Designing a minibinder for an EVE domain-containing protein from Nocardioides

Target sequence: MATTIDEGNLGAWLLKCNPAVYDLRAAVDAGVDYVDSWSVRPGYRAEMMAPGQKAVLWVSGDGTRMARGIWGVGWVRGRVRPADAEGAGFWTDQGARRSVRMAIALWIPVLAEPVTVKEIRAAGVTDLEVLRMPQGSNPSWISQAQLAVLEHLLPEWPTEPRGSAK

Starting binder sequence: ESYKDMTPEELKEEFQLVRSGFLENIDEMKGSNKLPRLLELLDEQQSIVDNGMSDIEEMRALWAEYMNLIQG

In silico complex, binder last:
């Protein structure tokens, strides 16, 4: 039975980046210090996303371009809105054809070193939605219980500058 | 880590988790034009698992194709 997300169980949103779709390595090499937006599927999750909620950047795929795992921790900065072609220079041909047309404003600094899937599983977190149901759309999520364990692997959550709703 | 760095045991464990999650939630894939290929890849990988991970390079290739297709 799928768990419905609410304020009582939400630890953090999780935004999946497949490097075969969006070349995060190239973006970082070009001077991107943090992720400022990501595409999300319209629906109740997107409507729940709000400024001040925790968010992580997750690298998915087969691991050949970048290790799979958490590559950033940060915050939601705004409400969902119609997407545009921001960051188009780093999307692959496969990614440029995606039809998901909503976006969420974020502030997620990219980590110097990822927290890998291997490290996450070794810490006892084996049931993340992103691991169990990789077919799911953005956003995925991390429960409060899961996040409590993961925070032992993560740096302190960065202080978000005072932001305005977007 | 890259699929090329996974041991046979690690890859088998990951495949079984992913297969279980897919089959549990197969209704979400109903009507997808990807579904026939995804099922084929799951079956091919399960056959390799059933044969004791006898062809690890084929398993790695199938797993990588599956993960890129499902997460693309």
């Amino acid at each position: 039975m799928a768990t419905t997300i609410d304020e009582g169980n939400l630890g953090a949103w999780l935004l999946k980046c497949n490097p075969a779709v969006y070349d995060l390595r190239a973006a970082v090499d070009a001077g991107v210090d943090y992720v400022d937006s990501w595409s999300v599927r319209p629906g109740y999750r997107a409507e729940m996303m709000a400024p001040g909620q925790k968010a992580v950047l997750w690298v998915s795929g087969d691991g050949t371009r970048m290790a799979r795992g958490i590559w950033g921790v940060g915050w939601v900065r705004g409400r969902v809105r119609p997407a545009d072609a921001e960051g188009a220079g780093f999307w692959t041909d496969q990614g440029a054809r995606r039809s998901v047309r909503m976006a969420i404003a974020l502030w997620i600094p990219v980590l110097a070193e990822p927290v890998t899937v291997k490290e996450i599983r070794a810490a006892g977190v084996t049931d993340l939605e992103v691991l169990r149901m990789p077919q799911g759309s953005n956003p995925s999520w991390i429960s409060q219980a899961q996040l409590a364990v993961l925070e032992h692997l993560l740096p302190e959550w960065p202080t978000e500058p005072r932001g305005s709703a977007k | 880590e890259s699929y090329k760095d996974m041991t046979p045991e690690e890859l088998k464990e990951e495949f079984q988790l992913v297969r279980s999650g897919f089959l549990e939630n197969i209704d979400e894939m109903k009507g997808s034009n990807k579904l026939p290929r995804l099922l084929e890849l799951l079956d091919e990988q399960q056959s390799i698992v059933d044969n004791g991970m006898s062809d690890i390079e084929e398993m790695r290739a199938l797993w990588a194709e599956y993960m890129n297709l499902i997460q693309g």

All structures and outcomes here come from computer predictions of the binding interface, not from measurements.

Trial 1. What does Q71D, near the binder's C-terminus, do to the starting design? Prediction: The swap improves binding. Gln71 hydrogen bonds through its backbone to target Asn18, reaches the backbone of target Gly61 and rests against Pro134. The shorter Asp71 gives up Gly61 and Pro134 but both hydrogen bonds to Asn18 and lies against it, so a compact polar group may suit this spot. This design becomes the reference, the running best on which the next swaps are made.

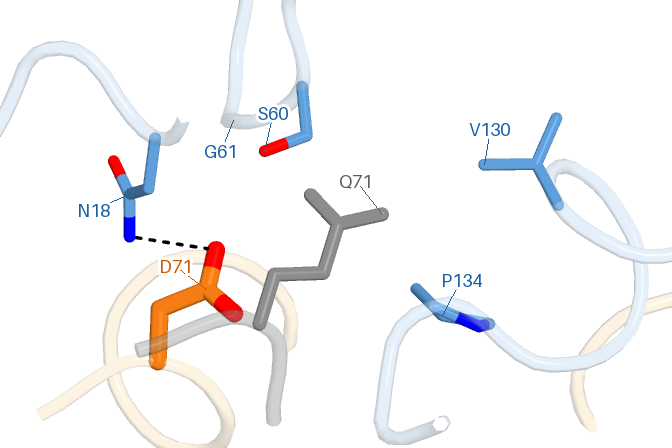
Q71D near target Asn18, Gly61 and Pro134, with the old side chain in gray, the new one in orange and target residues in blue. Each close-up shows one of several predicted models, with close polar atoms joined by dashes; the description keeps to bonds found in a majority of the models.

Trial 2. How does the binder fare with E1V, S2N and D71E in its terminal loops? Prediction: It ranks lower. In the reference, Glu1 grazes target Gly63 and Ala67, Ser2 sits against Thr64, and Asp71 bonds to Asn18. The variant has no reliable pose, so its contacts are unknown and no single swap can be blamed. The reference stays.

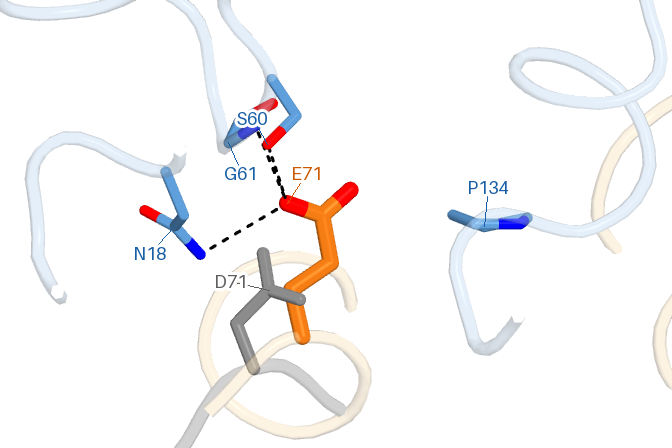
D71E with target Asn18, Ser60, Gly61 and Pro134.

Trial 3. What follows from combining S2N, E13Q in helix 1 and N68K in helix 3? Prediction: The modelled interaction gets weaker. Binder Ser2 touches target Thr64, Glu13 brushes Arg121, and Asn68 hydrogen bonds to Asp62. Losing an acid and adding a base could be unhelpful beside a target patch rich in arginine, but the variant's placement is too uncertain to tell. None of the swaps is kept.

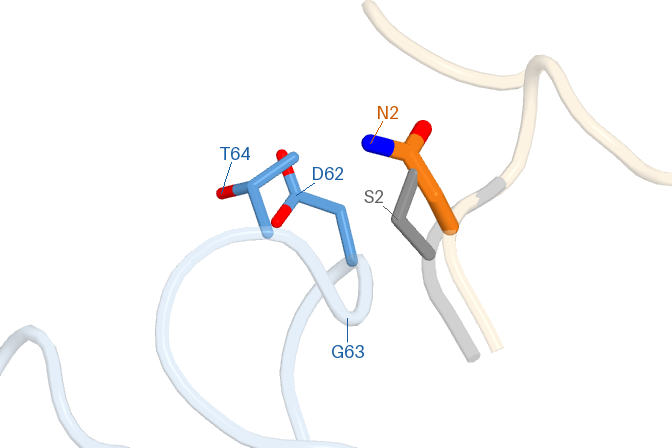
S2N with target Asp62, Gly63 and Thr64.

Trial 4. What happens with E14Q in helix 1? Prediction: Binding is diminished. Binder Glu14 forms a salt bridge with target Arg68 and lies against Arg121. Glutamine has nearly the same shape but no charge, which suggests that the negative charge matters between these arginines. The variant yields no dependable pose to check this against, and Glu14 stays.

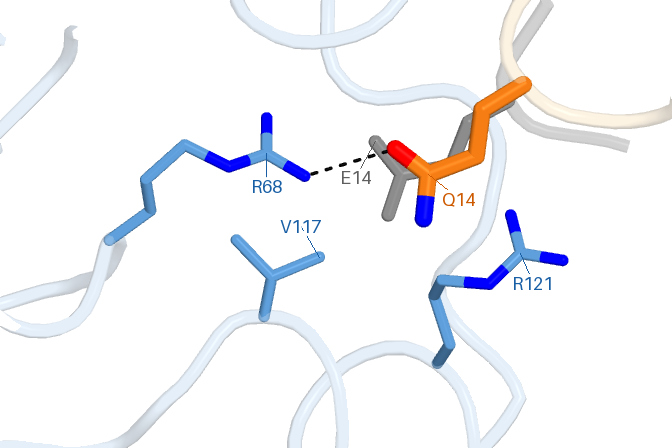
E14Q with target Arg68, Val117 and Arg121.

Trial 5. How does S2W, in the N-terminal loop, compare with the reference? Prediction: It ranks lower. The binder's small Ser2 nestles against target Thr64. Tryptophan may be hard to accommodate beside this polar loop, though the variant cannot be placed with confidence and no clash is established. Ser2 is retained.

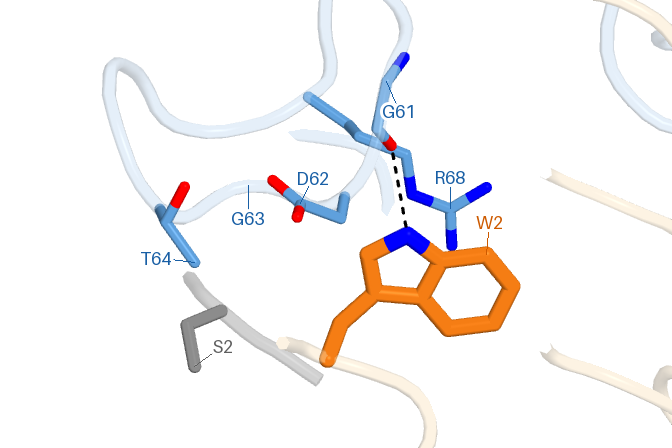
S2W beside the target loop from Gly61 to Thr64, with Arg68.

Trial 6. What is the effect of E1I at the binder's first position? Prediction: The swap impairs binding. Glu1 forms a salt bridge with target Lys118 in the starting design, but in the reference it only skims Gly63 and Ala67. Such faint contacts do not explain the loss, and the Ile1 variant has no trustworthy pose. Glu1 remains.

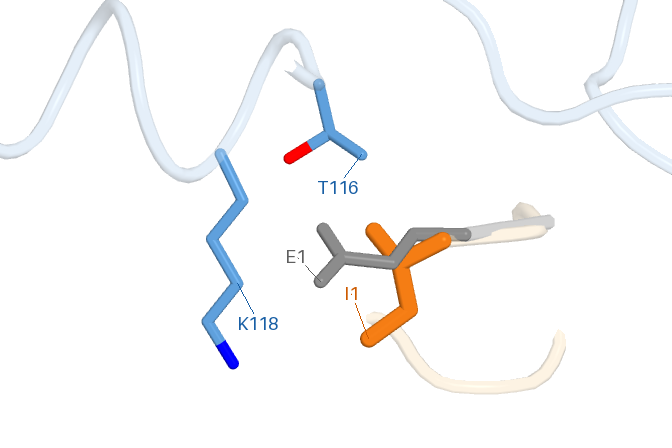
E1I with target Thr116 and Lys118.

Trial 7. What does E14M do in helix 1? Prediction: The modelled interaction weakens. Met14 still lies against target Arg121, as Glu14 does, but it cannot form the salt bridge with Arg68. Together with the glutamine result, this suggests that a long side chain is not enough here without the charge. The reference keeps Glu14.

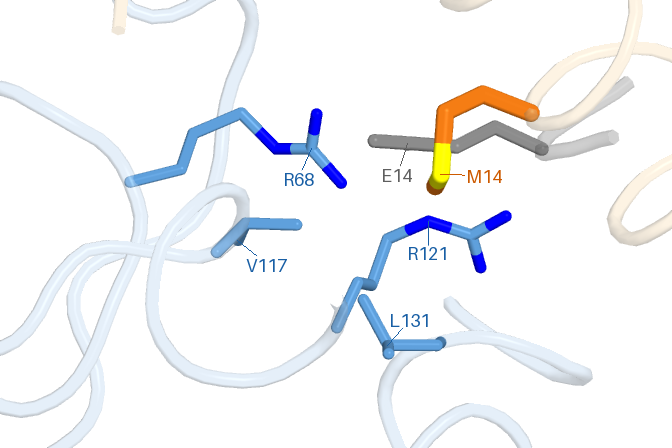
E14M with target Arg68, Val117, Arg121 and Leu131.

Trial 8. How does W63L in helix 3 turn out? Prediction: Binding is reduced. The broad ring of binder Trp63 rests on target Asp62 and Arg68, while Leu63 makes no lasting contact. Binder Tyr3 gains Arg68 and binder Asn68 bonds to Asn18, but Tyr3 loses Thr64, Leu17 loses Leu131 and Asn25 loses Met133. The ring probably fills space that leucine cannot and helps seat the rest of the binder. Trp63 stays.

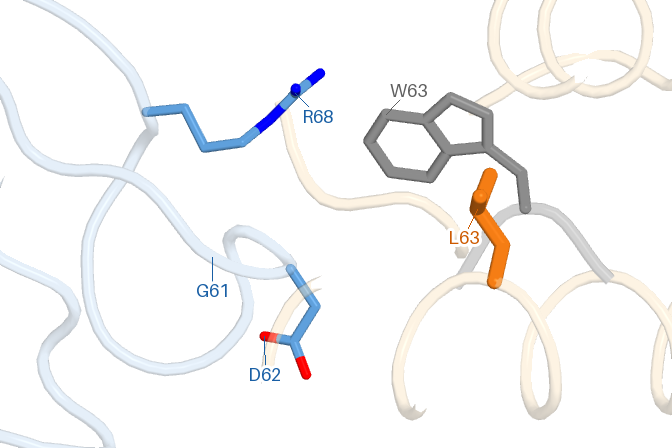
W63L with target Gly61, Asp62 and Arg68.

Trial 9. What comes of G72I at the binder's last position? Prediction: The swap boosts binding. Gly72 only brushes target Asp93, and Ile72 only brushes Arg98, so direct packing explains little. Next door, however, binder Asp71 gains a salt bridge with target Lys16. Replacing flexible glycine may steady the tail in a useful position. Ile72 joins the reference.

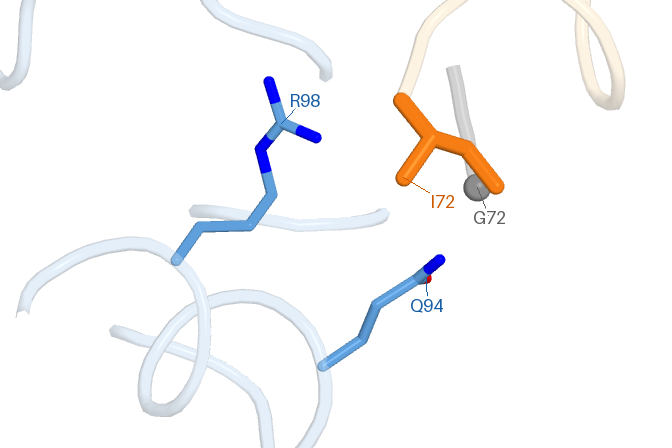
G72I with target Gln94 and Arg98, the old binder laid onto the new pose.

Trial 10. What do E14G, G21I and N25Q do together in helix 1? Prediction: Binding is sharply reduced. In the reference, Glu14 pairs with target Arg68, Gly21 lightly touches Arg132, Met133 and Gln135, and Asn25 rests on Met133. The swaps remove a charge and add bulk along the same helix face. No reliable pose emerges, and their separate shares of the loss are unknown. All are discarded.

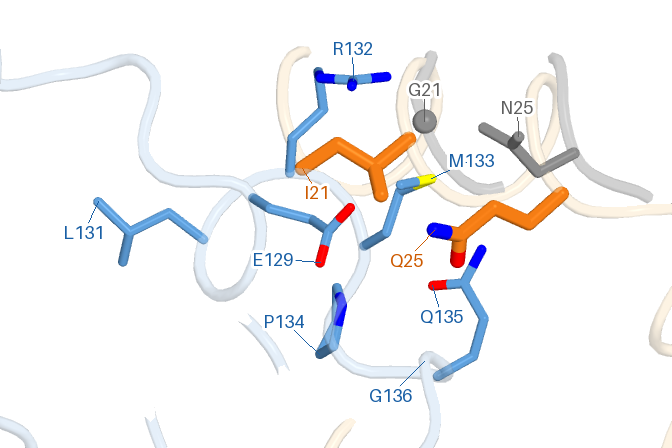
G21I and N25Q beside target Leu131 to Gly136, the variant laid onto the earlier design's pose.

Trial 11. What about G21V by itself? Prediction: The design ranks far lower. Val21 presses on target Arg132, which Gly21 scarcely touches, and binder Glu14 gains a salt bridge with Arg121. Binder Leu17, however, loses its hydrophobic contact with target Leu131. A likely reading is that glycine lets helix 1 lie close to the target and a side chain props it away. Gly21 is kept.

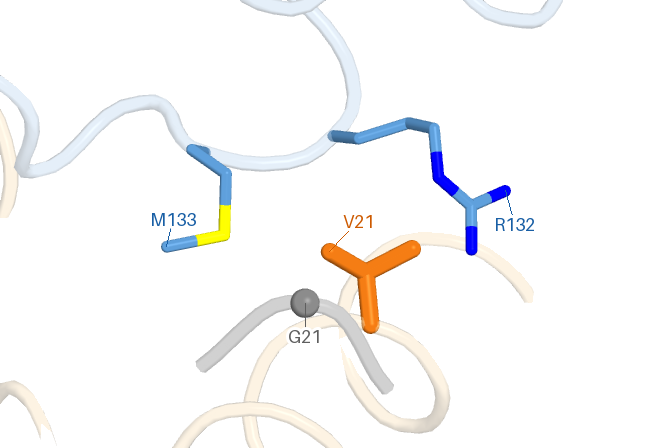
G21V with target Arg132 and Met133.

Trial 12. What does I72V change at the C-terminus? Prediction: Binding is essentially unchanged. Ile72 grazes target Arg98, whereas Val72 grazes Asn18 and Val21. Neither is firmly engaged in these models, which fits a position that accepts either branched side chain. The reference keeps Ile72.

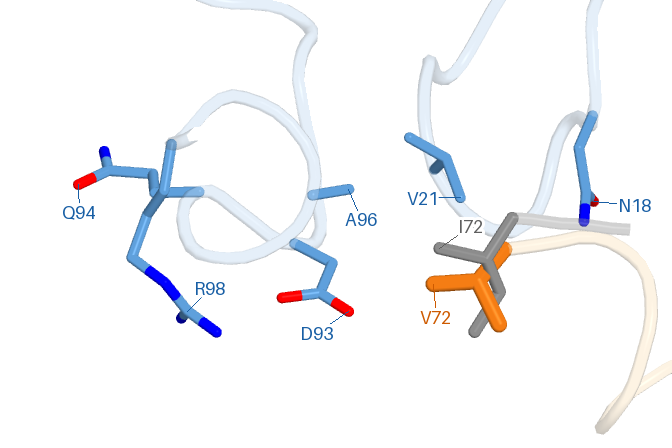
I72V with target Asn18, Val21 and Arg98.

Trial 13. How does the binder respond to G21D in helix 1? Prediction: The modelled interaction gets much weaker. Gly21 sits by target Arg132, so an acid might seem a natural partner, yet the Asp21 variant finds no convincing pose. Since a hydrophobic and a charged side chain both fare badly, lack of room is a more plausible cause than polarity. The swap is dropped.

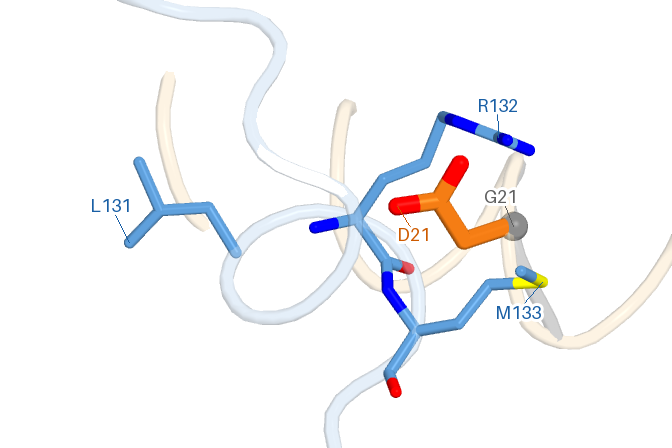
G21D with target Leu131, Arg132 and Met133, the variant laid onto the earlier design's pose.

Trial 14. What is the result of I70V, just beyond helix 3? Prediction: Binding is improved. Ile70 lies against target Pro134 and Gln135, while the smaller Val70 settles against Asn18. Meanwhile binder Asp71 loses its salt bridge with Lys16, its packing against Asn18 and a hydrogen bond to Ser60. The tail may fit better overall, but these contacts do not clearly account for the gain. Val70 is carried forward.

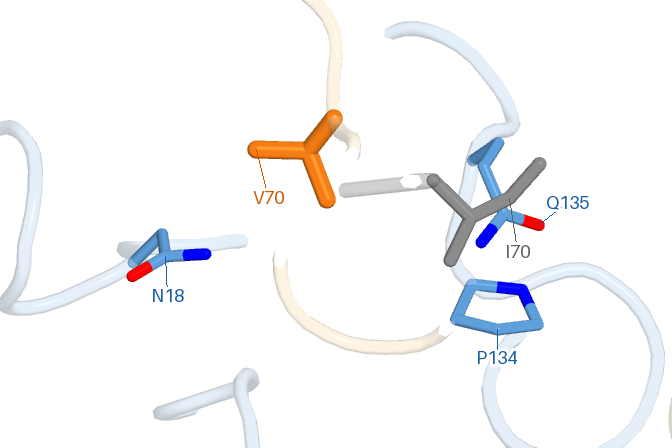
I70V with target Asn18, Pro134 and Gln135.

Trial 15. What happens when Y3V and S54D, both in loops, join A64S in helix 3? Prediction: The modelled interaction gets stronger. Val3 keeps the backbone hydrogen bond and packing that Tyr3 has with target Asp62, but gives up Thr64. Ser64 adds a hydrogen bond to Asp62, which alanine's side chain cannot offer. Position 54 has no stable target contact before or after. Binder Met67 and Asn68 gain hydrogen bonds to target Asn18, while Ser2 loses Thr64, Glu10 loses its salt bridge with Lys118, and Asn68 stops packing against Asp62. The new hydrogen bonds may outweigh those losses, though no swap can be credited alone. All three enter the reference.

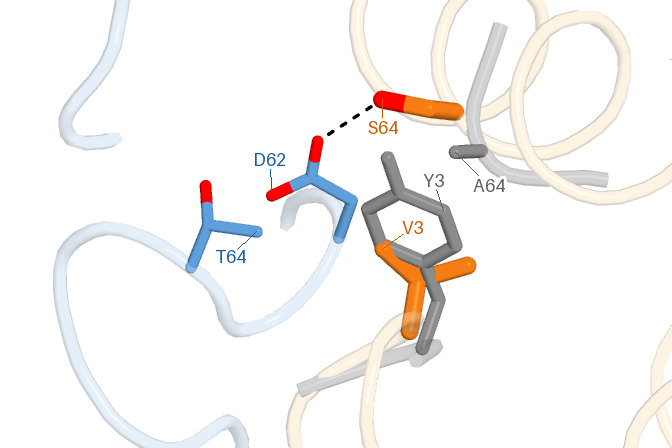
Y3V and A64S with target Asp62 and Thr64.

Trial 16. How do P36A and L38H in helix 2 fare with Y66F in helix 3? Prediction: The design ranks higher. Position 36 has no lasting target contact either way, and His38 lies against target Gln135 as Leu38 does. Phe66 loses a hydrogen bond that Tyr66 makes to Gln135 but keeps the backbone bond and the packing. Binder Phe22 now meets Gln135 while Met29 leaves it, and binder Asn68 gains target Ala20. A better fit around Gln135 or a steadier helix 2 could be responsible, and the trial cannot separate them. All three swaps are kept.

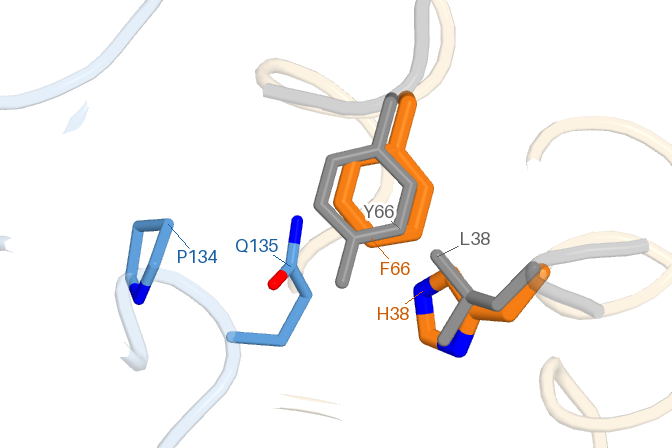
Y66F and L38H with target Pro134 and Gln135.

Trial 17. What does G21N do in helix 1 of this reference? Prediction: The swap greatly impairs binding. Gly21 just brushes target Arg132 and Met133, whereas Asn21 presses on Arg132. Binder Leu17 loses Leu131 and Arg132, Val18 loses Pro134, and Glu28 comes close to the like-charged target Glu129. The tail gains contacts, Asp71 with Gln135 and Ile72 with Ala96, but these apparently do not compensate. As with valine, the added side chain seems to unseat helix 1. Gly21 stays.

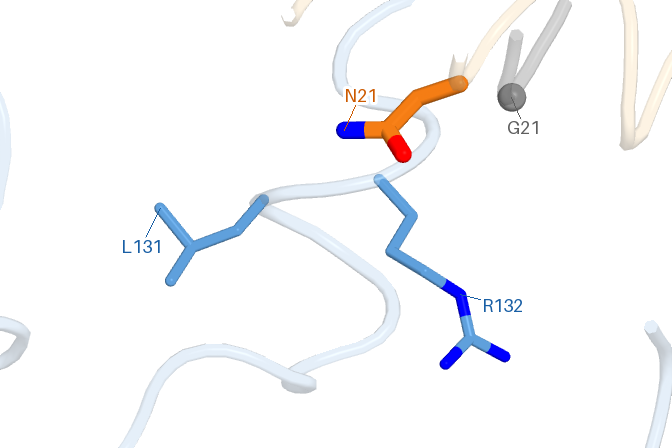
G21N with target Leu131 and Arg132.

Trial 18. How does M67L in helix 3 compare? Prediction: It diminishes binding. Leu67 keeps the backbone hydrogen bond to target Asn18 and the packing against Gly61 and Pro134, and also touches Asp62. Around it, binder Trp63 loses Asp62, Lys4 loses Thr64 and Val70 loses Gln135, while Ser2 gains Gly63, Met29 gains Gln135 and Val70 gains Val21. Flexible, unbranched methionine may fit this space with less disturbance to its neighbours. Met67 is retained.

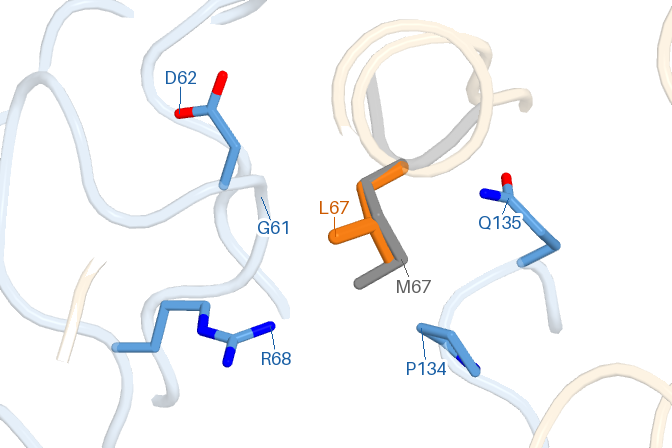
M67L with target Gly61, Asp62, Arg68, Pro134 and Gln135.

Trial 19. What follows from N25W in helix 1? Prediction: The variant ranks far lower. Asn25 rests on target Met133, but Trp25 lies on Gln135 and the binder shifts its pose. Binder Val3 loses its packing on Asp62, Lys4 loses Thr64, and Glu14 loses its salt bridge with Arg121. New contacts join binder Glu13 to Arg121, Val70 to Pro134 and Asp71 to Lys16. The ring is probably too large for the original seating. Asn25 stays.

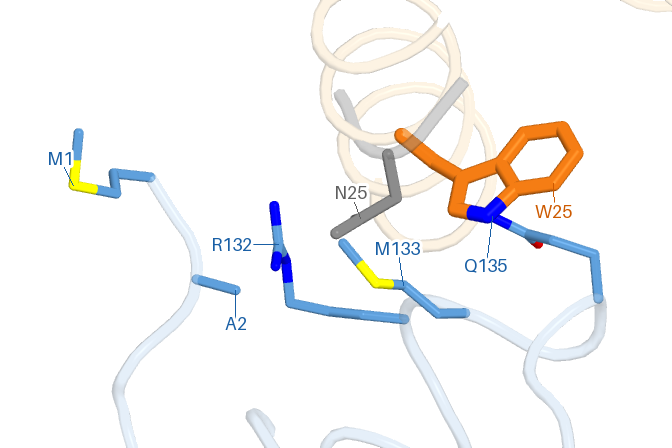
N25W with target Arg132, Met133 and Gln135.

The best design overall is the reference from trial 16, which carries Y3V, P36A, L38H, S54D, A64S, Y66F, I70V, Q71D and G72I. It ranks far above the start, and its interface is predicted with confidence.

Final binder sequence: ESVKDMTPEELKEEFQLVRSGFLENIDEMKGSNKLARHLELLDEQQSIVDNGMDDIEEMRALWSEFMNLVDI

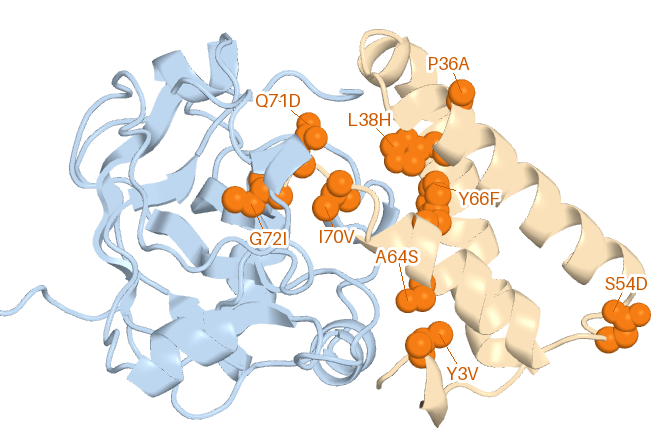
The whole final complex, with the target in pale blue, the binder in pale orange and side chains that differ from the start as orange spheres.

What does this target want from a binder? The predictions favor a helix lying close against target Leu131 to Pro134. Binder Leu17 and Val18 supply hydrophobic packing, Asn25 and Met29 cover Met133, and Glu24 pairs with Arg132. Position 21 should stay glycine, and position 25 modest in size. An acid is preferred at position 14, where it pairs with target Arg68 and Arg121.

Around target Asp62, the predictions favor a large aromatic ring at binder position 63 and methionine over leucine at 67. The best design also bonds to Asp62 through Ser64, Asn68 and the backbone of Val3, and surrounds target Gln135 with Phe22, His38 and Phe66, although none of these is tested alone. Near target Asn18, the favored tail has valine at 70, aspartate at 71 and isoleucine or valine at 72. Asp71 has no firm contact in the final model, so its role there is uncertain.

The swaps to avoid, on these predictions, are those that add a side chain at binder position 21, put a bulky ring at 25 or 2, neutralize Glu14, shrink Trp63 or make the first residue hydrophobic. A new contact is a poor bargain when it appears to unseat the rest of the interface.